Changing a nanobody against a MurR/RpiR family regulator

The target is a MurR/RpiR family transcriptional regulator from Bacilli, possibly a single domain of it.

Target sequence: MSHNYLQKLLFPRRKHFNDTENLIADHLLKLGGDVVNKTLSSLSEEIGVSEATIFKFVKKIGFEGFQNFRISKFLLLQTSEKIFHTRVN

Starting nanobody, numbered sequentially rather than by an antibody scheme: EVQLVESGGGTVQPGGSLRLSCEVSGTFFSILVMGWDRQAPGKQRELVATIATEGDTGYADSVKGRFAISRDKDKNTVYLEMNNLKPEDTAVYYCDVVYISRRTGLVAESWGQGTQVTVSS

Structure prediction before any mutation:
Amino acid sequence: MSHNYLQKLLFPRRKHFNDTENLIADHLLKLGGDVVNKTLSSLSEEIGVSEATIFKFVKKIGFEGFQNFRISKFLLLQTSEKIFHTRVN
Amino acid sequence: EVQLVESGGGTVQPGGSLRLSCEVSGTFFSILVMGWDRQAPGKQRELVATIATEGDTGYADSVKGRFAISRDKDKNTVYLEMNNLKPEDTAVYYCDVVYISRRTGLVAESWGQGTQVTVSS
């Protein structure tokens, strides 16, 4: 089961997003763990926005950069399944 | 490594109010967002309310106008004021934090143990 941490990061902030930022947010939510296989270049092509715009968006929601975002999203999806098992401790 | 301590759950009649609290402590670089999920028996866990570090808030449609999330910046404590409670609000409510780990520098997420809210006549 994939975890919605990204949805939680986005949820309180979306009212301030412009149309481009919402496009990026929606695309990243749909990717789930597949983001590990993406580059800024491939996302730029898929979404139709510049690499710089995607980079700025990722920093706006709290990540140091795109690679940090990719790794965090992938690991959190896997770790969330384990965290649910071990949180009681 | 963070610890979440939840309180404030209980049983109330329809139309009643409750205030949930959650204190986040431990070692972290920064908190990105705090909030509350809930899970009723036999149902999927759902997002209730969130508050970002900058103070922006978000609410599920089912609770808008009835619930208010807030935080005490000095204590890393989040509150959920729940008003005009309905039987469908009956669930276990979980405090949730998304943060940057001091150990890894990566984003992490933790939840509390949950607190029961029961709305029944």
């Amino acid at each position: 089961m994939s975890h919605n941490y990204l949805q939680k990061l986005l949820f309180p902030r979306r009212k301030h997003f412009n149309d481009t930022e919402n496009l990026i947010a929606d695309h990243l939510l749909k990717l789930g763990g597949d983001v590990v296989n993406k580059t800024l270049s491939s996302l730029s092509e898929e979404i139709g926005v510049s690499e710089a715009t995607i980079f700025k968006f990722v920093k706006k929601i709290g990540f140091e950069g795109f690679q940090n975002f990719r790794i965090s999203k992938f690991l959190l999806l896997q770790t969330s399944e384990k965290i649910f098992h071990t949180r009681v401790n | 490594e963070v610890q979440l301590v939840e309180s404030g759950g209980g049983t109330v009649q329809p139309g009643g109010s409750l205030r949930l609290s959650c204190e986040v402590s431990g070692t972290f670089f920064s908190i990105l967002v705090m909030g509350w999920d809930r899970q009723a028996p036999g149902k999927q866990r759902e997002l209730v309310a969130t508050i970002a570090t900058e103070g922006d808030t978000g609410y599920a449609d089912s609770v808008k106008g009835r619930f208010a999330i807030s935080r005490d910046k000095d204590k890393n404590t989040v509150y959920l004021e729940m008003n005009n409670l309905k039987p469908e609000d009956t669930a276990v409510y979980y405090c949730d934090v998304v943060y940057i780990s001091r150990r890894t520098g990566l984003v992490a997420e933790s939840w509390g143990q949950g607190t029961q809210v029961t709305v029944s006549s």

All structures and binding outcomes here are computed predictions, and none has been measured.

1. Are the binder changes Ala52Tyr and Glu54Met expected to raise or lower affinity? They are expected to lower it sharply. In CDR2, Ala52 rests against the target's Pro12 and Arg13, and Glu54 forms a salt bridge with that arginine. The variant has no reliable modelled pose, so crowding by tyrosine and loss of the charge are only possible causes. The starting sequence remains the working design.

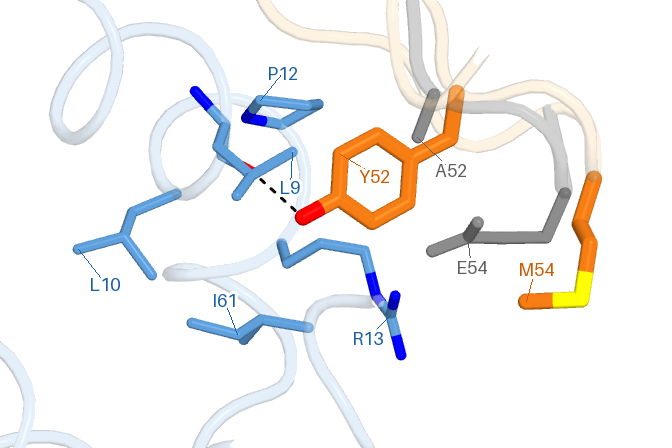
Ala52Tyr and Glu54Met near the target's Pro12 and Arg13, with old side chains gray, new ones orange and target residues blue. These views use one predicted model apiece and draw its polar contacts as dashes; the discussion ignores those that don't recur across predictions.

2. Do Val107Glu and Glu109Met, both in CDR3, help or harm binding? They harm it, by prediction, and are dropped. Glutamate at 107 keeps valine's contacts with the target's Tyr5, Phe63 and Leu76, but loses Ser72 and the backbone hydrogen bond to it. Methionine at 109 trades a salt bridge with the target's Lys8 for simple packing. A charge among largely nonpolar neighbours is a plausible cost.

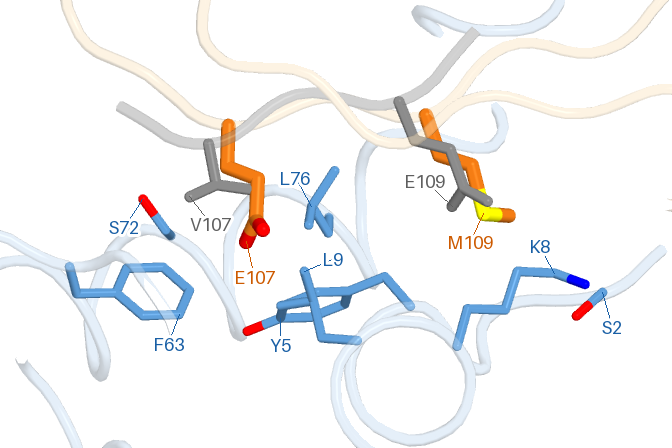
Val107Glu and Glu109Met with the target's Tyr5, Lys8, Phe63, Ser72 and Leu76.

3. Do Ile100Leu and Gly105His improve the fit to the target? Yes, predicted binding improves, and both enter the working design. These CDR3 positions previously only grazed the target. Now Leu100 and His105 lie against its Glu64, and His105 hydrogen-bonds to Glu64 and, through the backbone, to Asn68. The binder's Leu106 also reaches Asn68. These gains seem to outweigh some packing lost at binder positions 98 and 107.

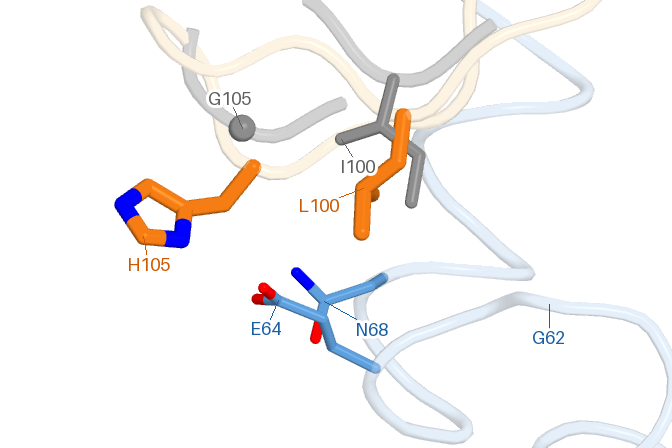
Ile100Leu and Gly105His beside the target's Gly62, Glu64 and Asn68.

4. Would Val33Ala leave binding unaffected? No, binding is predicted to rise, and the working design takes the change. Valine in CDR1 touches the target's Lys8 and Leu9, whereas alanine touches only Leu9. Losing a contact does not explain a gain, though a smaller side chain might let the surrounding residues settle more comfortably.

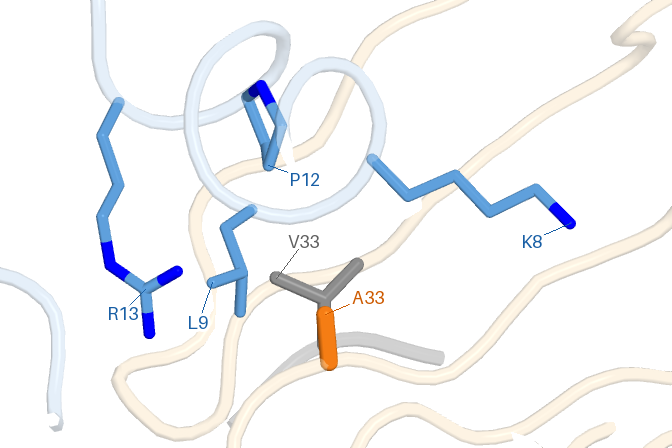
Val33Ala near the target's Lys8, Leu9, Pro12 and Arg13.

5. Does binding survive Thr57Val and Tyr59Phe intact? Yes, it is computed to be about the same, and the working design stays as it is. Each change removes a hydroxyl group from CDR2. Position 57 only brushes the target's Pro12 before and after, losing a faint contact with Lys15, while either ring at 59 just reaches its Phe11. Such marginal positions probably have little at stake.

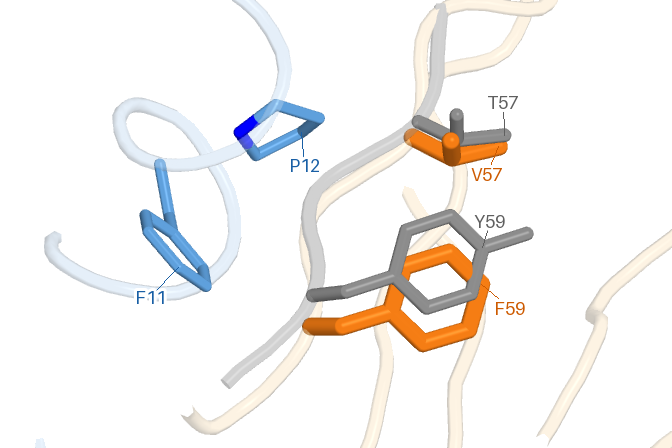
Thr57Val and Tyr59Phe beside the target's Phe11 and Pro12.

6. Is the pair His105Gly and Val107Ile an upgrade? No, it is a large predicted downgrade and is discarded. Glycine gives up the hydrogen bonds to the target's Glu64 and Asn68, and the binder's Leu100 and Leu106 lose their contacts with those residues too. Isoleucine touches the target's Phe63 and Ser72, but lacks valine's Tyr5 contact and backbone hydrogen bond to Ser72. Either change could contribute.

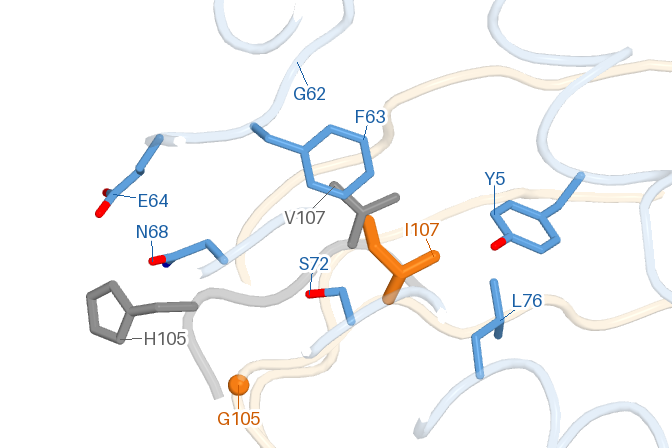
His105Gly and Val107Ile with the target's Tyr5, Phe63, Glu64, Asn68 and Ser72.

7. Should Val98Ile be expected to enhance or reduce affinity? Neither is expected, so the working design keeps valine. Both side chains at this CDR3 position nestle against the target's Tyr5, Lys8 and Leu9, although the binder's Ala33 loses touch with Leu9 in the variant. The site apparently accommodates one more carbon without rewarding it.

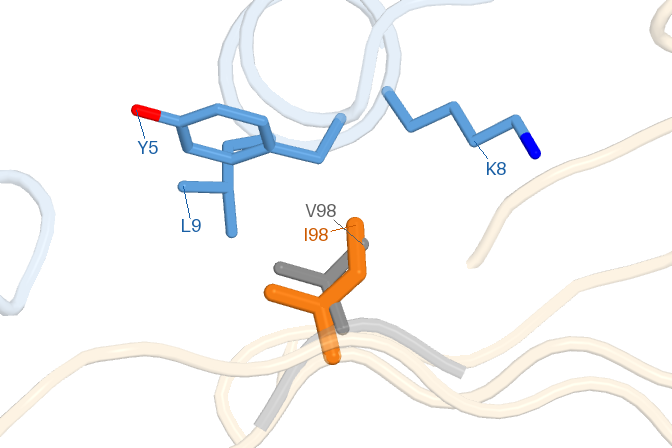
Val98Ile against the target's Tyr5, Lys8 and Leu9.

8. Put plainly, do Ala52Ser and His105Gly help or harm? They do considerable harm to predicted binding, and neither is kept. Serine preserves alanine's contacts with the target's Pro12 and Arg13. Glycine retains the backbone hydrogen bond to its Asn68 but loses Glu64, and the binder's Leu100 and Leu106 again shed contacts. The echo of step 6 suggests that histidine supports this stretch of CDR3, though its removal is not tested alone.

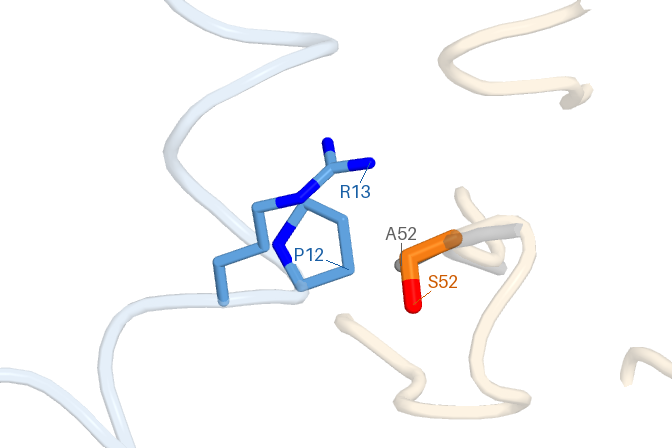
Ala52Ser beside the target's Pro12 and Arg13.

9. Do Leu106Val and Glu109Leu make the interface more complementary? No, modelled binding worsens greatly, and both are set aside. The shorter residue at 106 keeps the target's Ile71 but exchanges Asn68 for Ser72 and Leu75. Leucine at 109 touches the target's Tyr5 and Lys8 without a salt bridge. The binder's His105 also loses its hydrogen bond to Glu64, so the damage may spread along the loop.

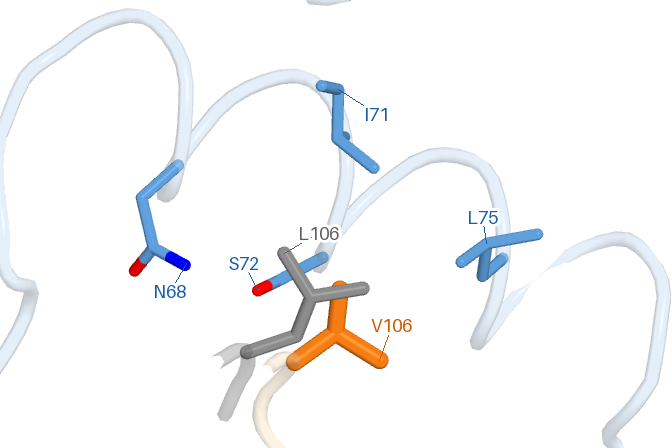
Leu106Val among the target's Asn68, Ile71, Ser72 and Leu75.

10. Is it true that Glu54Phe and Tyr99Arg would make no difference? No, predicted binding drops steeply, and the working design stands. Phenylalanine cannot replace the salt bridge from Glu54 to the target's Arg13, while Tyr99 in CDR3 has no consistent target contact to lose. The variant cannot be placed on the target with confidence, leaving the lost charge pair a suspect only.

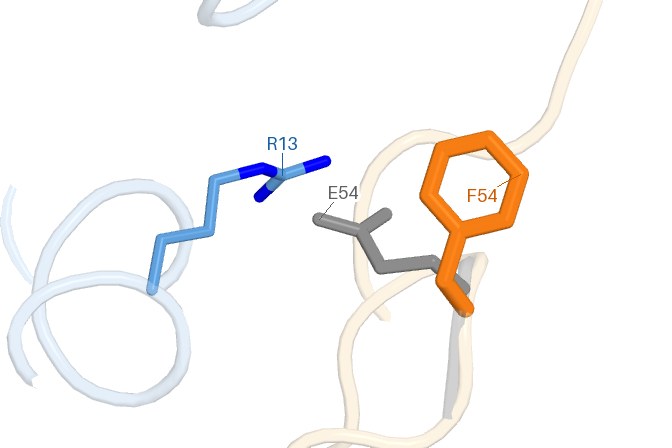
Glu54Phe near the target's Arg13.

11. Does binding come through Ala33Ile and Glu54Asp intact? No, it is predicted to weaken greatly, and the pair is rejected. Isoleucine adds contacts with the target's Lys8 and Pro12, but aspartate loses the salt bridge to its Arg13. The binder's Leu32 and Ala52 also part from that arginine. Aspartate may be too short despite its charge, and bulk at 33 may push the loops away.

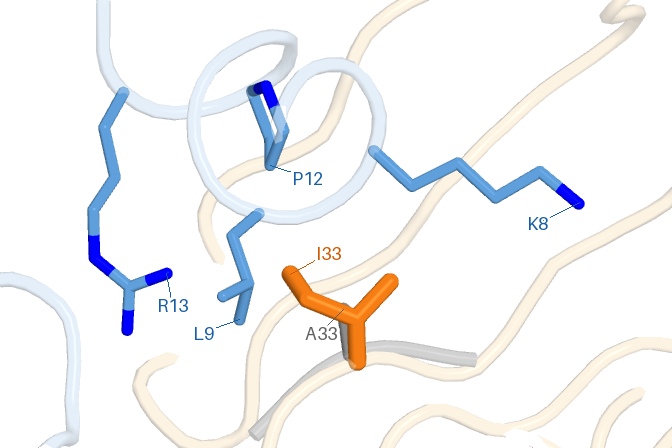
Ala33Ile with the target's Lys8, Leu9, Pro12 and Arg13.

12. Are Ala52Trp and Val107Asn an upgrade? No, they are a severe downgrade in the prediction and go no further. Tryptophan puts a large ring where alanine meets the target's Pro12 and Arg13, and asparagine puts a polar amide where valine meets its Tyr5 and Phe63. Both could be mismatches, but no trustworthy pose emerges to show what happens.

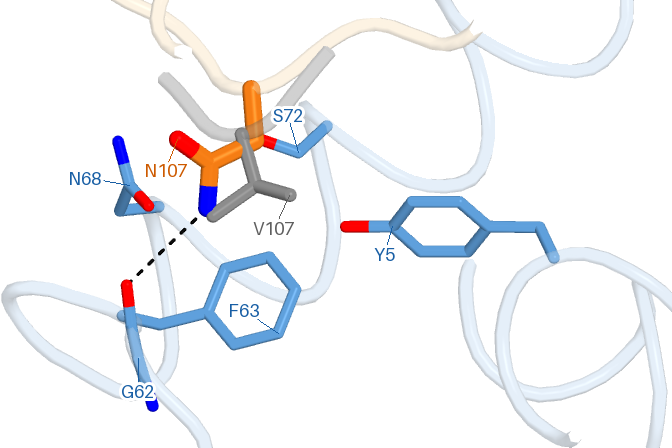
Val107Asn near the target's Tyr5, Phe63 and Ser72.

13. Are Thr50Asn and Leu100Ser expected to strengthen or weaken binding? They are expected to weaken it, so neither is adopted. At position 50 in CDR2, asparagine keeps threonine's hydrogen bond to the backbone of the target's Lys8 and its contact with Pro12, but loses Phe11. Serine at 100 no longer reaches the target's Glu64. Thinner packing at both sites may account for the decline.

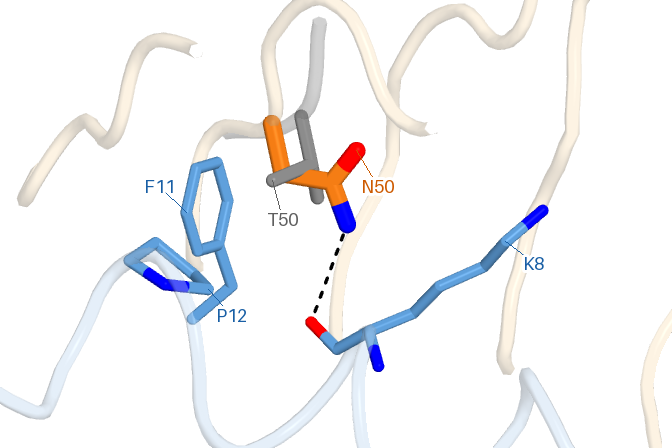
Thr50Asn beside the target's Lys8, Phe11 and Pro12.

14. Do the CDR1 changes Phe29Lys and Leu32Ser help or hurt? They hurt predicted binding and are left behind. Lysine turns a glancing contact with the target's Glu64 into a salt bridge. Serine keeps the backbone hydrogen bond to the target's Arg13 and adds a hydrogen bond to the backbone of Ile61, but gives up leucine's packing on Leu9 and Gly62. The new polar contacts seem not to repay the lost nonpolar ones.

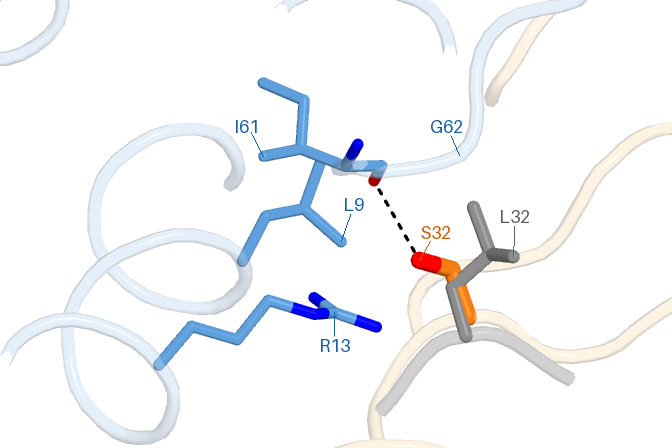
Leu32Ser with the target's Leu9, Arg13, Ile61 and Gly62.

15. Do Thr50Trp and Thr57Val improve complementarity? No, computed binding is essentially unchanged, as is the working design. Tryptophan loses the hydrogen bond to the backbone of the target's Lys8 but lies across Lys8, Phe11 and Pro12, while Val57 makes a backbone hydrogen bond to its Lys15. The gains may offset the loss, and position 50 evidently has room for a large ring.

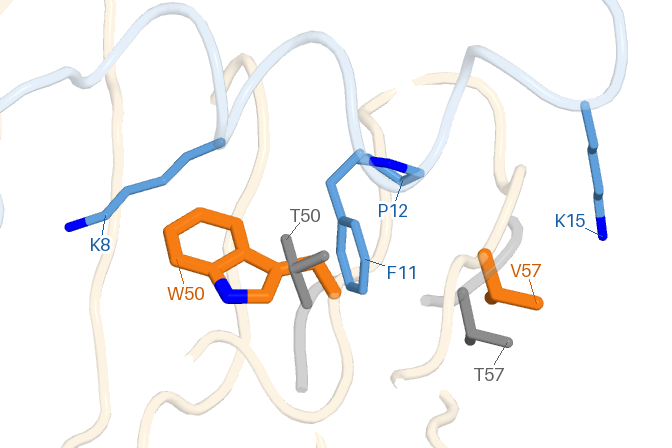
Thr50Trp and Thr57Val near the target's Lys8, Phe11, Pro12 and Lys15.

16. Would Gly58Ala and Glu109Tyr leave binding where it is? No, predicted binding rises, and both join the working design. Alanine's methyl group in CDR2 turns a slight touch on the target's Phe11 and Pro12 into real packing. Tyrosine stays against the target's Tyr5 and gives up the salt bridge to Lys8. That bridge thus looks dispensable, perhaps because the binder's Asp37 and Asp96 already pair with the lysine. Which change brings the gain is unresolved.

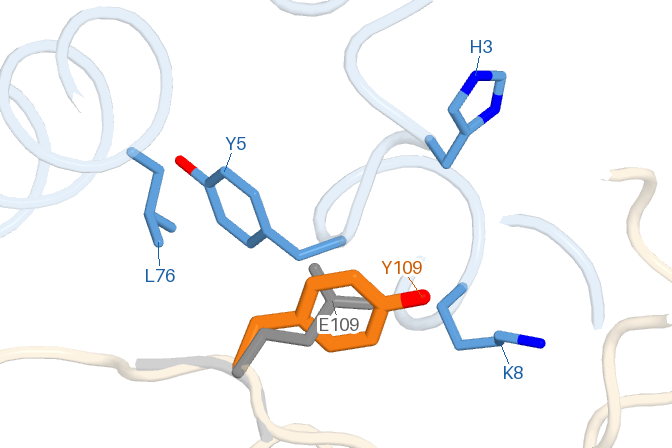
Glu109Tyr near the target's His3, Tyr5, Lys8 and Leu76.

17. Does binding withstand Ala33Met and Thr50Leu? No, it falls heavily in the prediction, and neither is retained. Methionine touches the target's Lys8 instead of Leu9, while leucine loses Pro12 and the hydrogen bond to the Lys8 backbone. The binder shifts, and its Leu32 leaves Leu9. Since step 15 tolerates a larger residue at 50 without that bond, crowding at 33 is the likelier explanation.

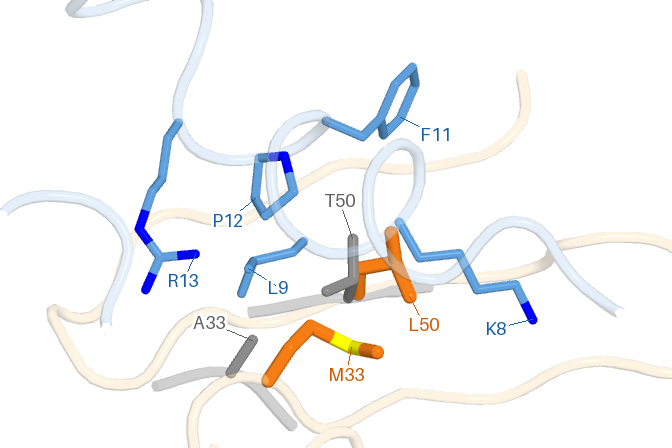
Ala33Met and Thr50Leu with the target's Lys8, Leu9, Phe11 and Pro12.

18. Do Ala58Ser and Leu106His amount to an upgrade? No, they are a predicted downgrade, and the working design is left alone. Serine keeps the contacts with the target's Phe11 and Pro12, and histidine adds hydrogen bonds to its Asn68 and Ser72 and packing on Leu75. However, the binder's Thr50 loses Phe11, and Leu100 and His105 stop packing on Glu64. The local gains may come at the neighbours' expense.

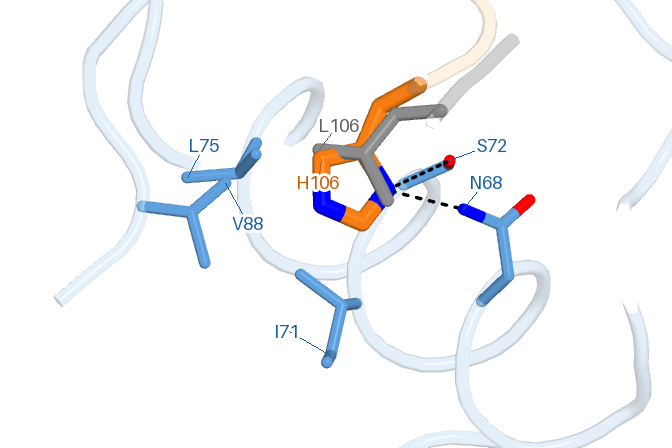
Leu106His among the target's Asn68, Ile71, Ser72 and Leu75.

19. Are Leu32Val and Val98Ala expected to enhance or reduce affinity? They are expected to reduce it greatly and are not kept. Valine at 32 preserves leucine's contacts with the target's Leu9, Gly62 and Arg13. Alanine at 98 loses the target's Tyr5 and Lys8 and scarcely reaches Leu9. A gap left at 98 is the more apparent cause, although the changes are not separated.

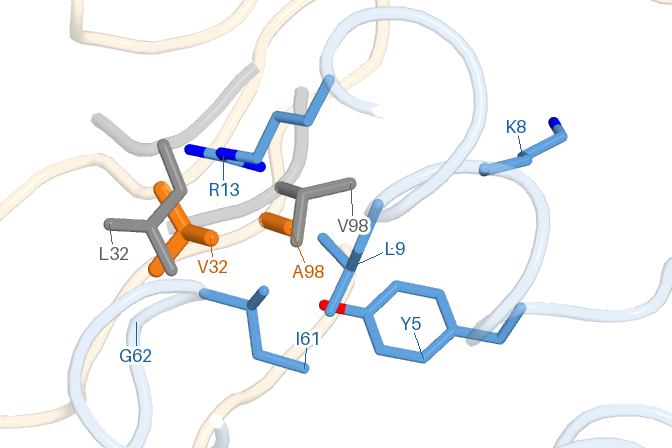
Leu32Val and Val98Ala with the target's Tyr5, Lys8, Leu9, Arg13 and Gly62.

The best design overall is the working design from step 16, carrying Val33Ala, Gly58Ala, Ile100Leu, Gly105His and Glu109Tyr. It is predicted to bind far better than the start, with moderate confidence in the modelled interface.

Final sequence: EVQLVESGGGTVQPGGSLRLSCEVSGTFFSILAMGWDRQAPGKQRELVATIATEGDTAYADSVKGRFAISRDKDKNTVYLEMNNLKPEDTAVYYCDVVYLSRRTHLVAYSWGQGTQVTVSS

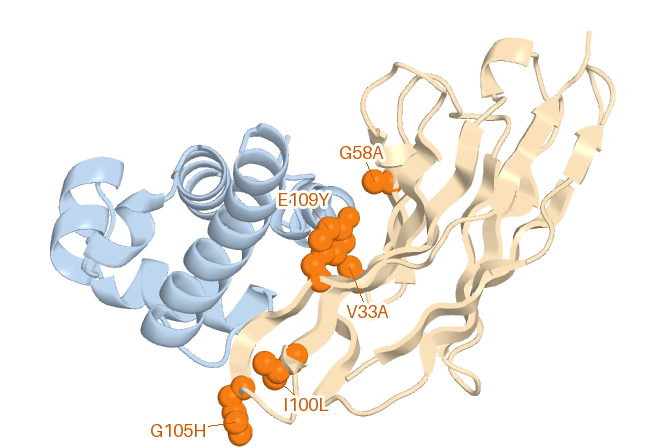
The final complex, with the target pale blue, the binder pale orange and side chains that differ from the start as orange spheres.

What does this target want from a binder? Along its helix running from Tyr5 to His16, the predictions favor close nonpolar packing flanked by acidic partners. On the binder, that means Leu32 and valine or isoleucine at 98 against Leu9, small residues at 33 and 52, Ala58 against Phe11 and Pro12, and threonine or tryptophan at 50. The binder's Asp37 and Asp96 pair with Lys8, Glu54 with Arg13, and Asp56 with Lys15, while position 109 can be a tyrosine lying on Tyr5.

Around the target's Phe63, Glu64, Asn68, Ile71 and Ser72, the predictions favor a CDR3 with hydrogen-bonding His105 supported by nonpolar Leu100, Leu106 and Val107.

They disfavor bulk at binder positions 33 and 52, replacing Glu54, His105 or Val107, shrinking Val98, and swapping the interface leucines for polar residues, even when new hydrogen bonds appear. Most of these preferences are inferred from paired changes, and Val33Ala is the only predicted gain traced to a single one.